Interviewer: The site on this bacterial sigma-70 family RNA polymerase sigma factor mixes oily side chains with lysines and arginines. How does a minibinder cover the former while accommodating the charges?

The target is: MATTQFHSMNDTAPQNFDVDALVLRAQEGDKDAFARLYDHFFDRIYRYVYFRVAPSEVDDLVEIVFIKAWINLEKYEKRDVQFSAWVFKIAHNIVIDHRRSHRPLSEITEELEDSSEKAAPKVLTEKSMTSDLVREAVDHLKEPYRQVVTLKFLIGLSNTEIAEIMNEREGNVRVLQFRALKELKVLLQEKGVQPEFL

The starting binder is: DDEEKFYEALDSANPPVGGIVIDYAKSGGSVKELLRVVKRILKSFFRDNVDDEDPEETEILIEAMLALAKALYDFLQ

Backbone model:
């Protein structure tokens, strides 16, 4: 219809990007509609996978997420779940299956740190080292704490969206969120991450 | 149950820390300014929405959220 209008910074009007319409077109085989869905979700899915698997595996798993989304798109039903939640459920399952088949990120990171110190030291900034420790602490969280922390704070999803992804009530999502943060605090303290380093 | 009351008070007012970080990173804001802003928002949130019976626990939760915000900011660079 009309092209995107970049008007109204304070508006609550419907967005010009209509996920549901693109999904219907993509379900009919419109590859351009799926490409637009891909572009819309790529950064969030990439970020989700980045914080949960080893760096060398991120690109491959992100690709698998979108391949599975495309292959299974005809099975998607909006009345059952929002499309964003459906894509994140695919991403979650792929990450979980990957972790069951491979060593946890925390073990890989520790092993690489030892090797890098001896074989090929990488230039690390103070900023990079702190973020690596936070990423490692998140990796040490048990499910469902790791999932809720990632979706809420690293992806930025609403509690409603997270509840849908995790098949939880919103009230339980909030409880899981704060319990996960308490556990994360303990892990961060064990790794020496202090307020002044932030 | 004090824990249940705590979570009920947060029911309607979860701060959108992830969204704030993303907007700041895209706008070119500095990490120090981001963390200062996020800390102020989180302190205001806990003050306004939570019974502060354990200020040490509140501060530690804020610190965990700030660590996550920094990690996200660094990723977006």
């Amino acid at each position: 219809m009309a092209t995107t209008q970049f008007h109204s910074m304070n508006d609550t009007a419907p967005q010009n990007f209509d996920v549901d319409a693109l999904v219907l077109r993509a379900q009919e085989g419109d590859k351009d509609a799926f490409a637009r869905l891909y572009d819309h979700f790529f950064d969030r899915i990439y970020r989700y996978v980045y914080f949960r698997v080893a760096p060398s595996e991120v690109d491959d798993l992100v690709e698998i997420v979108f391949i599975k989304a495309w292959i299974n798109l005809e099975k998607y039903e909006k009345r059952d779940v929002q499309f964003s939640a459906w894509v994140f459920k695919i991403a979650h399952n792929i990450v979980i299956d990957h972790r069951r088949s491979h060593r946890p990120l925390s073990e890989i990171t520790e092993e690489l740190e030892d090797s890098s110190e001896k074989a090929a030291p990488k230039v690390l900034t103070e900023k990079s080292m702190t973020s690596d420790l936070v990423r490692e602490a998140v990796d040490h969280l048990k499910e469902p704490y790791r999932q809720v922390v990632t979706l809420k704070f690293l992806i930025g999803l609403s509690n409603t969206e997270i509840a849908e992804i995790m098949n939880e009530r919103e009230g339980n999502v909030r409880v899981l969120q704060f319990r996960a943060l308490k556990e994360l605090k303990v892990l961060l303290q064990e790794k020496g991450v202090q307020p002044e380093f932030l | 149950d004090d824990e249940e009351k705590f979570y009920e008070a947060l029911d309607s007012a979860n701060p959108p820390v992830g969204g704030i970080v993303i907007d700041y990173a895209k706008s070119g804001g500095s990490v120090k300014e981001l963390l200062r802003v996020v800390k102020r928002i989180l302190k205001s949130f806990f003050r306004d929405n939570v019974d502060d019976e354990d200020p040490e626990e509140t501060e530690i939760l804020i610190e965990a959220m700030l660590a996550l915000a920094k990690a996200l900011y660094d990723f977006l660079q």

Designer: Mostly through its third helix, with help from the first. Structures and binding effects here are all computed, not measured, and may be mistaken. Each variant makes swaps in the template, the best binder so far.

Interviewer: What about A to M at position 64 with D to N at position 74?

Designer: A64 rests against target L181, while D74 touches target K127 and hydrogen-bonds to S131. Predicted affinity decreases sharply. No reliable complex emerges, and either swap could be responsible.

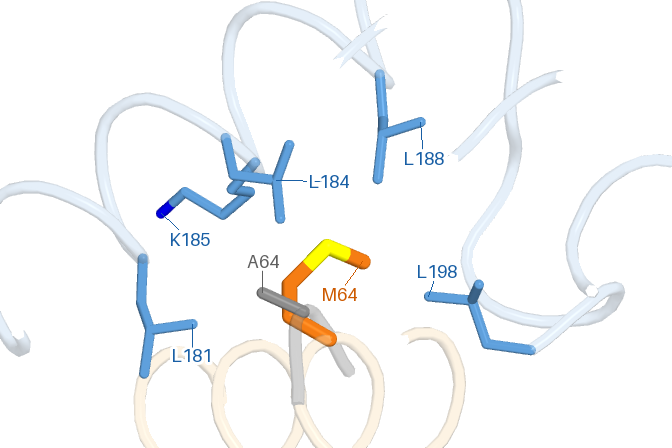
A to M at position 64 near target L181, L184 and K185, with the old side chain gray, the new orange and target residues blue. These views use one predicted model apiece and draw its polar contacts as dashes; the discussion ignores those that don't recur across predictions.

Interviewer: And L to K at position 68?

Designer: L68 nestles among target V149, F153, L154 and L184. This variant is predicted to bind far more weakly. Its placement is uncertain, but burying a charge in that oily pocket is probably costly.

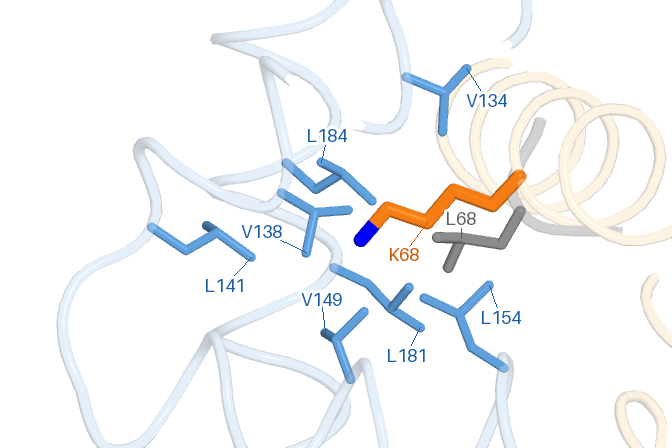
L to K at position 68, overlaid on the template's pose, near target V149, L154 and L184.

Interviewer: What does A to D at position 67 do?

Designer: A67 just grazes target V134 and L188. The swap is expected to reduce affinity. No clear binding arrangement appears, perhaps because a carboxylate sheds water there without finding a partner.

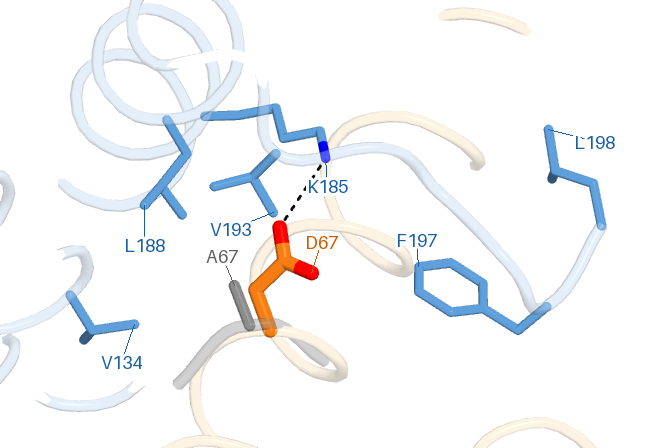
A to D at position 67 near target V134 and L188.

Interviewer: And D to N at position 74 alone?

Designer: D74 still meets target K127 and S131. Predicted affinity decreases, with no dependable pose. The negative charge may matter near that lysine. The drop is smaller than with M64 included, suggesting that methionine adds its own penalty.

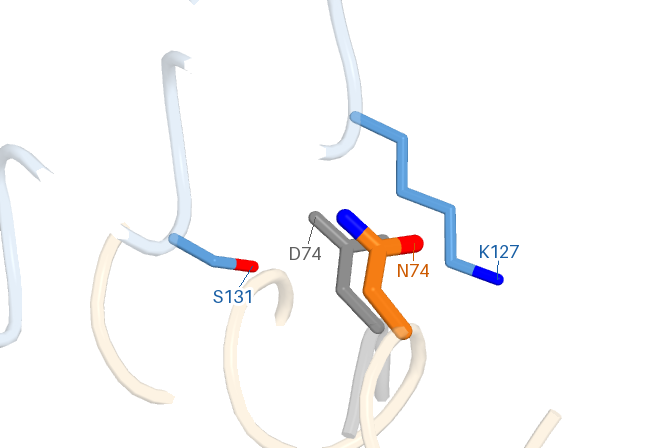
D to N at position 74 beside target K127 and S131.

Interviewer: How about A to I at position 67?

Designer: Starting from alanine's faint contact with target V134 and L188, this is expected to enhance affinity. I67 reaches target L188, V193 and P195, apparently filling spare hydrophobic space. Binder K70 gains a hydrogen bond to target T130, though binder D74 loses its own to target S131. This becomes the template.

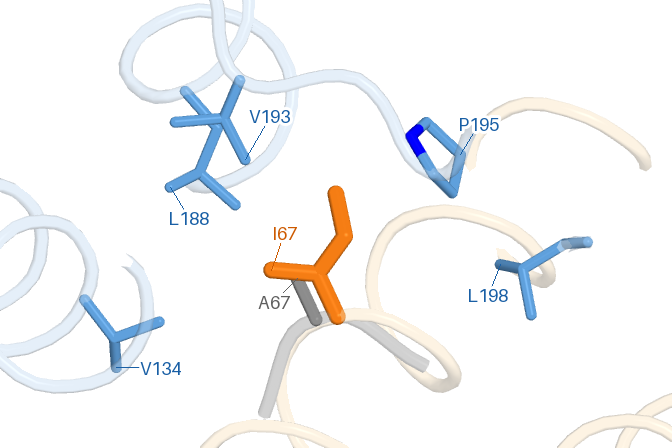
A to I at position 67 among target L188, V193 and P195.

Interviewer: What happens with D to V at position 74?

Designer: D74 now leans on target K127. The variant is predicted to bind more weakly. Valine touches target K127 and T130, but binder K70 loses its hydrogen bond. Like asparagine, valine removes the charge, a plausible shared cause.

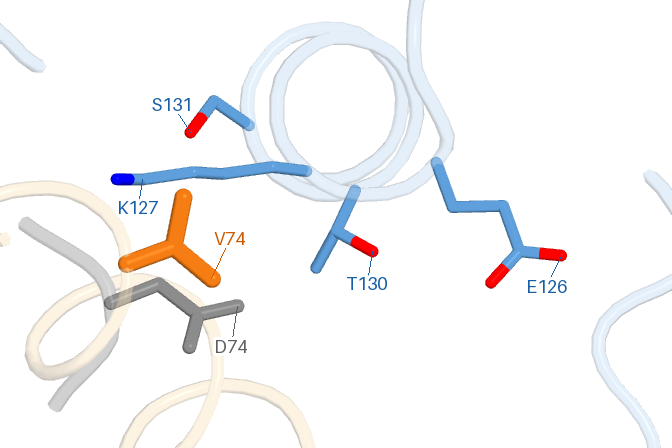
D to V at position 74 near target K127 and T130.

Interviewer: And N to E at position 49?

Designer: N49, in the binder's second helix, has no lasting target contact. Predicted affinity is essentially unchanged. Glutamate finds no partner either, so the template stays.

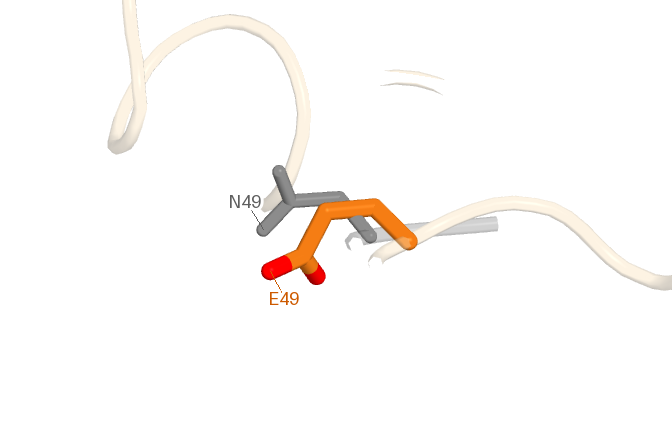
N to E at position 49, with no target residue close enough to show.

Interviewer: Take A to S at position 64 with K to I at position 70.

Designer: A64 touches target L181, and K70 lies against target T130 and F197, hydrogen-bonding to the threonine. The pair is expected to reduce affinity. S64 adds a hydrogen bond to the backbone of target L181, while I70 keeps only nonpolar contact with target T130. The new bond may not repay the losses, though the swaps cannot be separated.

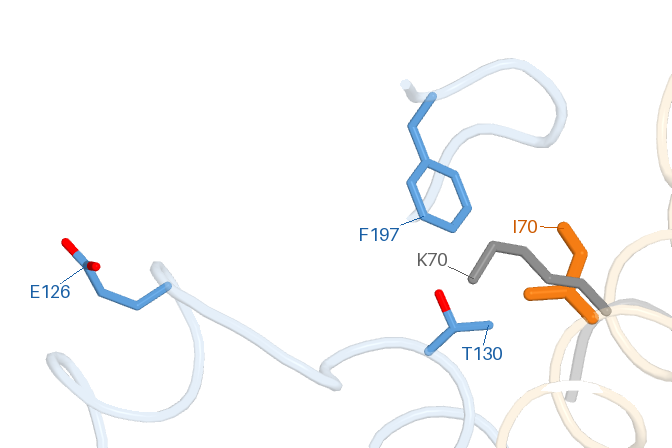
K to I at position 70 near target T130 and F197.

Interviewer: What about I to R at position 67 with F to Y at position 75?

Designer: I67 contacts target L188, V193 and P195, and F75 sits among target Y46, R47, Y50 and F51. Predicted affinity decreases greatly, and no convincing complex forms. Both swaps bring polar groups into largely nonpolar surroundings, so either might be at fault.

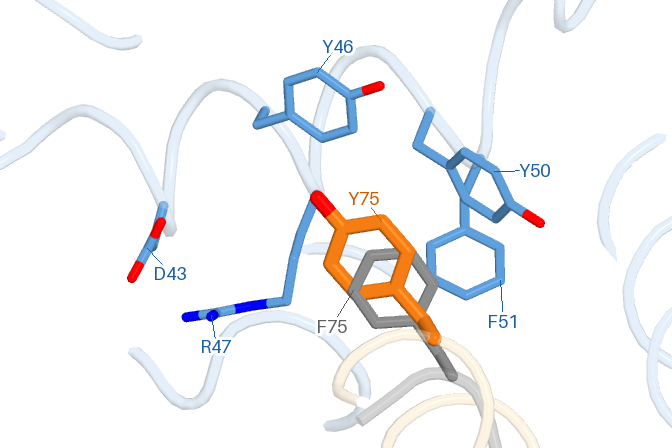
F to Y at position 75 among target Y46, R47, Y50 and F51.

Interviewer: And E to L at position 57 with L to E at position 72?

Designer: E57 forms a salt bridge with target K182, and L72 lies against target R47. This variant is predicted to bind much more weakly, without a trustworthy pose. Losing the bridge could hurt, as could placing a carboxylate near the target's oily L154, even with arginine nearby.

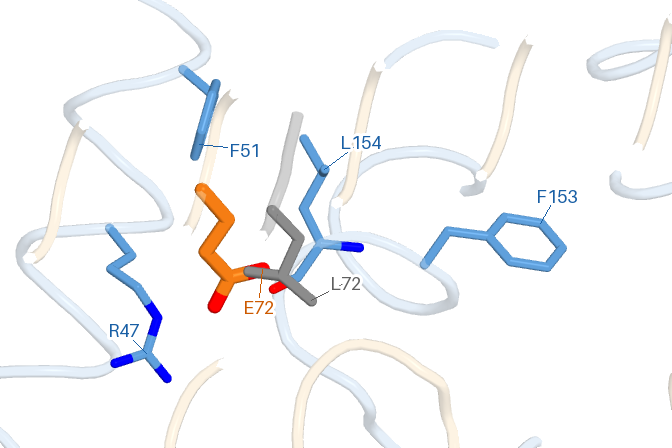
L to E at position 72 near target R47, F153 and L154.

Interviewer: How do Y to L at position 7 and M to Y at position 65 fare?

Designer: Y7 touches target R174 and V175, while M65 meets target F153 and L181. Together the swaps are expected to reduce affinity steeply. The pose is unresolved, but leucine may cover too little, or a rigid tyrosine may crowd the space that flexible methionine fits.

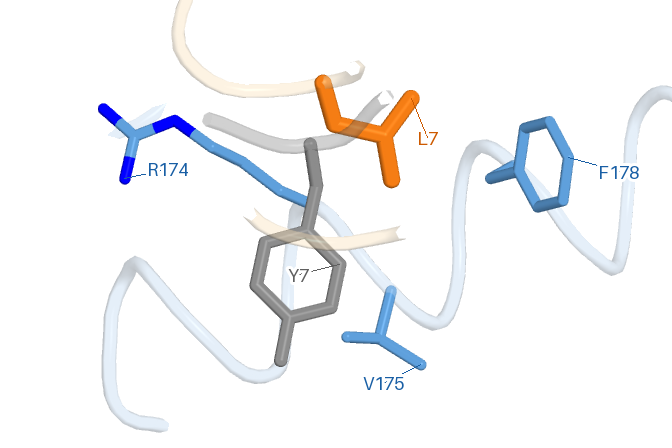
Y to L at position 7 near target R174, V175 and F178.

Interviewer: What of P to S at position 15 with E to D at position 63?

Designer: P15 has no persistent target contact, while E63 touches target P195 and forms a salt bridge with K185. Predicted affinity increases, making this the template. D63 keeps both neighbors without the bridge, and S15 stays off the target. Binder D11 switches its salt bridge from target R174 to K152, and binder Y7 and L10 gain target F178 and L181, respectively. The first helix may settle differently, but neither swap can take sole credit.

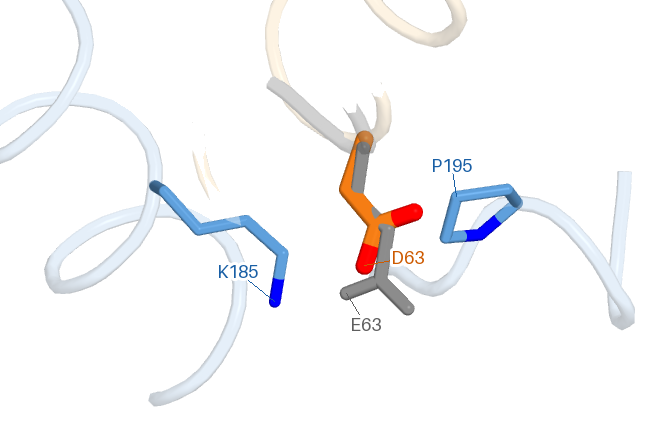
E to D at position 63 beside target K185 and P195.

Interviewer: And L to A at position 61?

Designer: L61 presses against target F178 and L181. The variant is predicted to bind more weakly. Alanine scarcely reaches either, probably leaving a hydrophobic gap.

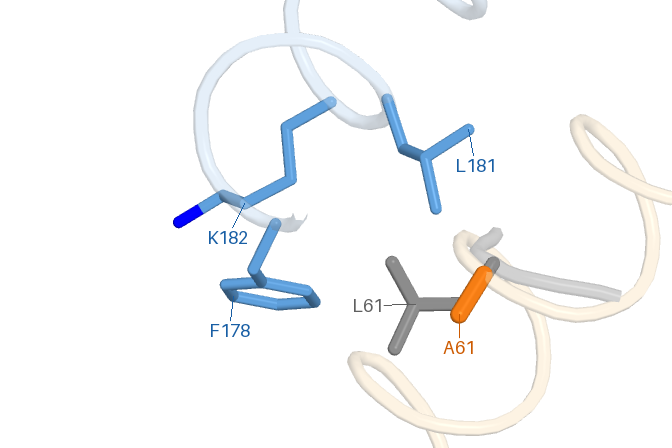
L to A at position 61 near target F178 and L181.

Interviewer: Suppose L to A at position 61 comes with I to Y at position 67.

Designer: L61 covers target F178 and L181, and I67 meets target L188, V193 and P195. Predicted affinity decreases markedly, more than with A61 alone. A61 retains target F178. Y67 adds target Q194, L198 and a hydrogen bond to the V193 backbone, yet binder K70 loses its bond to target T130. The ring may be too bulky, nudging the helix aside despite its extra contacts.

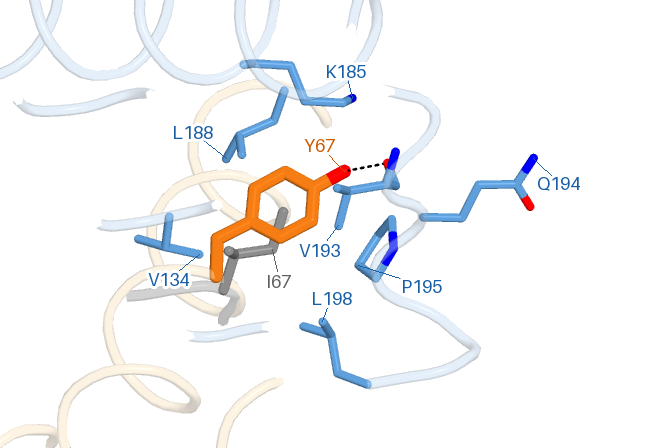
I to Y at position 67 among target L188, V193, Q194 and P195.

Interviewer: And L to V at position 61 with L to Q at position 66?

Designer: L61 again contacts target F178 and L181, while L66 only brushes target P195 and L198. Predicted affinity holds about steady, so the template stays. V61 keeps target F178, and Q66 rests on target P195. Valine may preserve enough bulk, or glutamine may offset a loss.

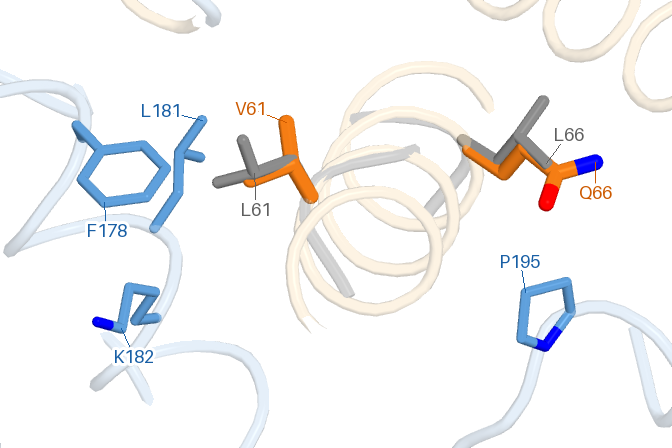
L to V at position 61 and L to Q at position 66, near target F178, L181 and P195.

Interviewer: What about L to A at position 66 with L to I at position 72?

Designer: L66 skims target P195 and L198, and L72 touches target R47. The pair is predicted to bind far more weakly, with no credible pose. Isoleucine's branching near the backbone could fit poorly, or alanine could remove useful support, but the cause is unclear.

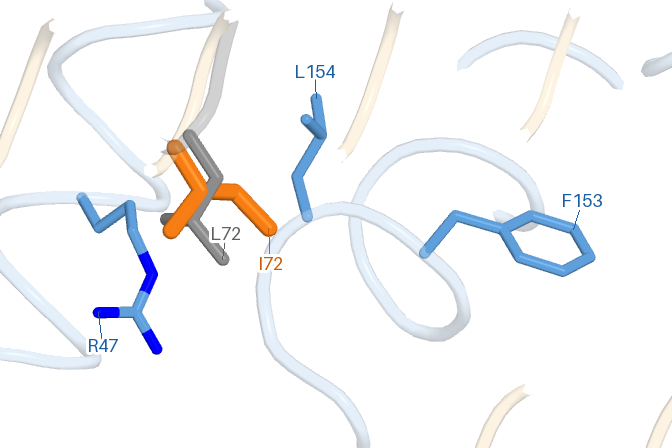
L to I at position 72 near target R47, F153 and L154.

Interviewer: And F to E at position 45 with N to E at position 49?

Designer: Neither residue has sustained contact with the target. The swaps are expected to enhance affinity, and both enter the template. The glutamates also stay off the target, while binder D11 gains target F178 and a hydrogen bond to Q177. E49 alone was neutral on an earlier template, hinting at E45 or the combination, but direct contacts do not explain the gain.

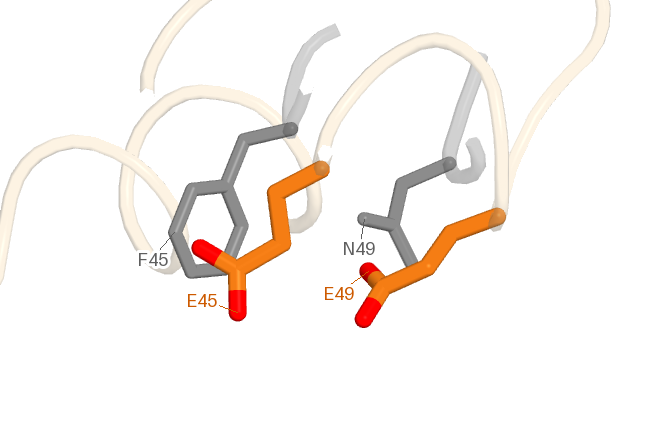
F to E at position 45 and N to E at position 49, with no target residue close enough to show.

Interviewer: Which design comes out best?

Designer: That last one, carrying S15, E45, E49, D63 and I67. It is predicted to bind far more tightly than the start, with a confidently modelled interface.

Its sequence is: DDEEKFYEALDSANSPVGGIVIDYAKSGGSVKELLRVVKRILKSEFRDEVDDEDPEETEILIDAMLILAKALYDFLQ

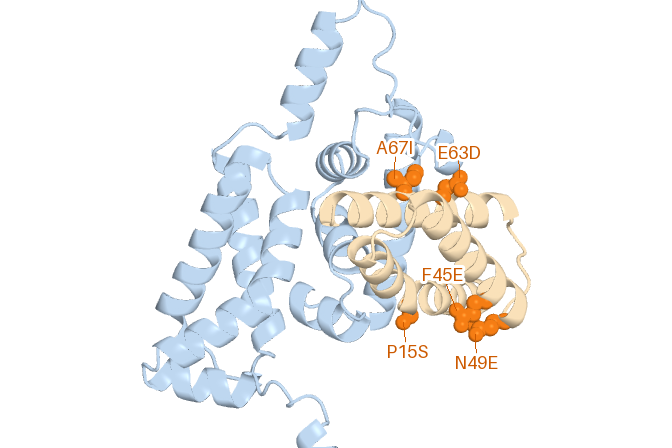
The final complex, with the target pale blue, the binder pale orange and side chains that differ from the start as orange spheres.

Interviewer: So what does this target want from a binder?

Designer: The predictions favor a well-fitted hydrophobic face on the third helix: L68 in the target's pocket around F153 and L154, isoleucine at 67 against target L188 and V193, and more bulk than alanine at 61 against target F178. They also support keeping binder A64, M65, L72 and F75, with Y7 on the first helix, although those were changed only in pairs.

Around that face, the modelled interface uses binder D11 with target K152 and R174, binder E57 with target K182, and binder K70 with target T130. Position 74 prefers aspartate to asparagine or valine. The predictions argue against charges at 67 or 68, and probably against a large ring at 67, where fit appears to matter more than added contact.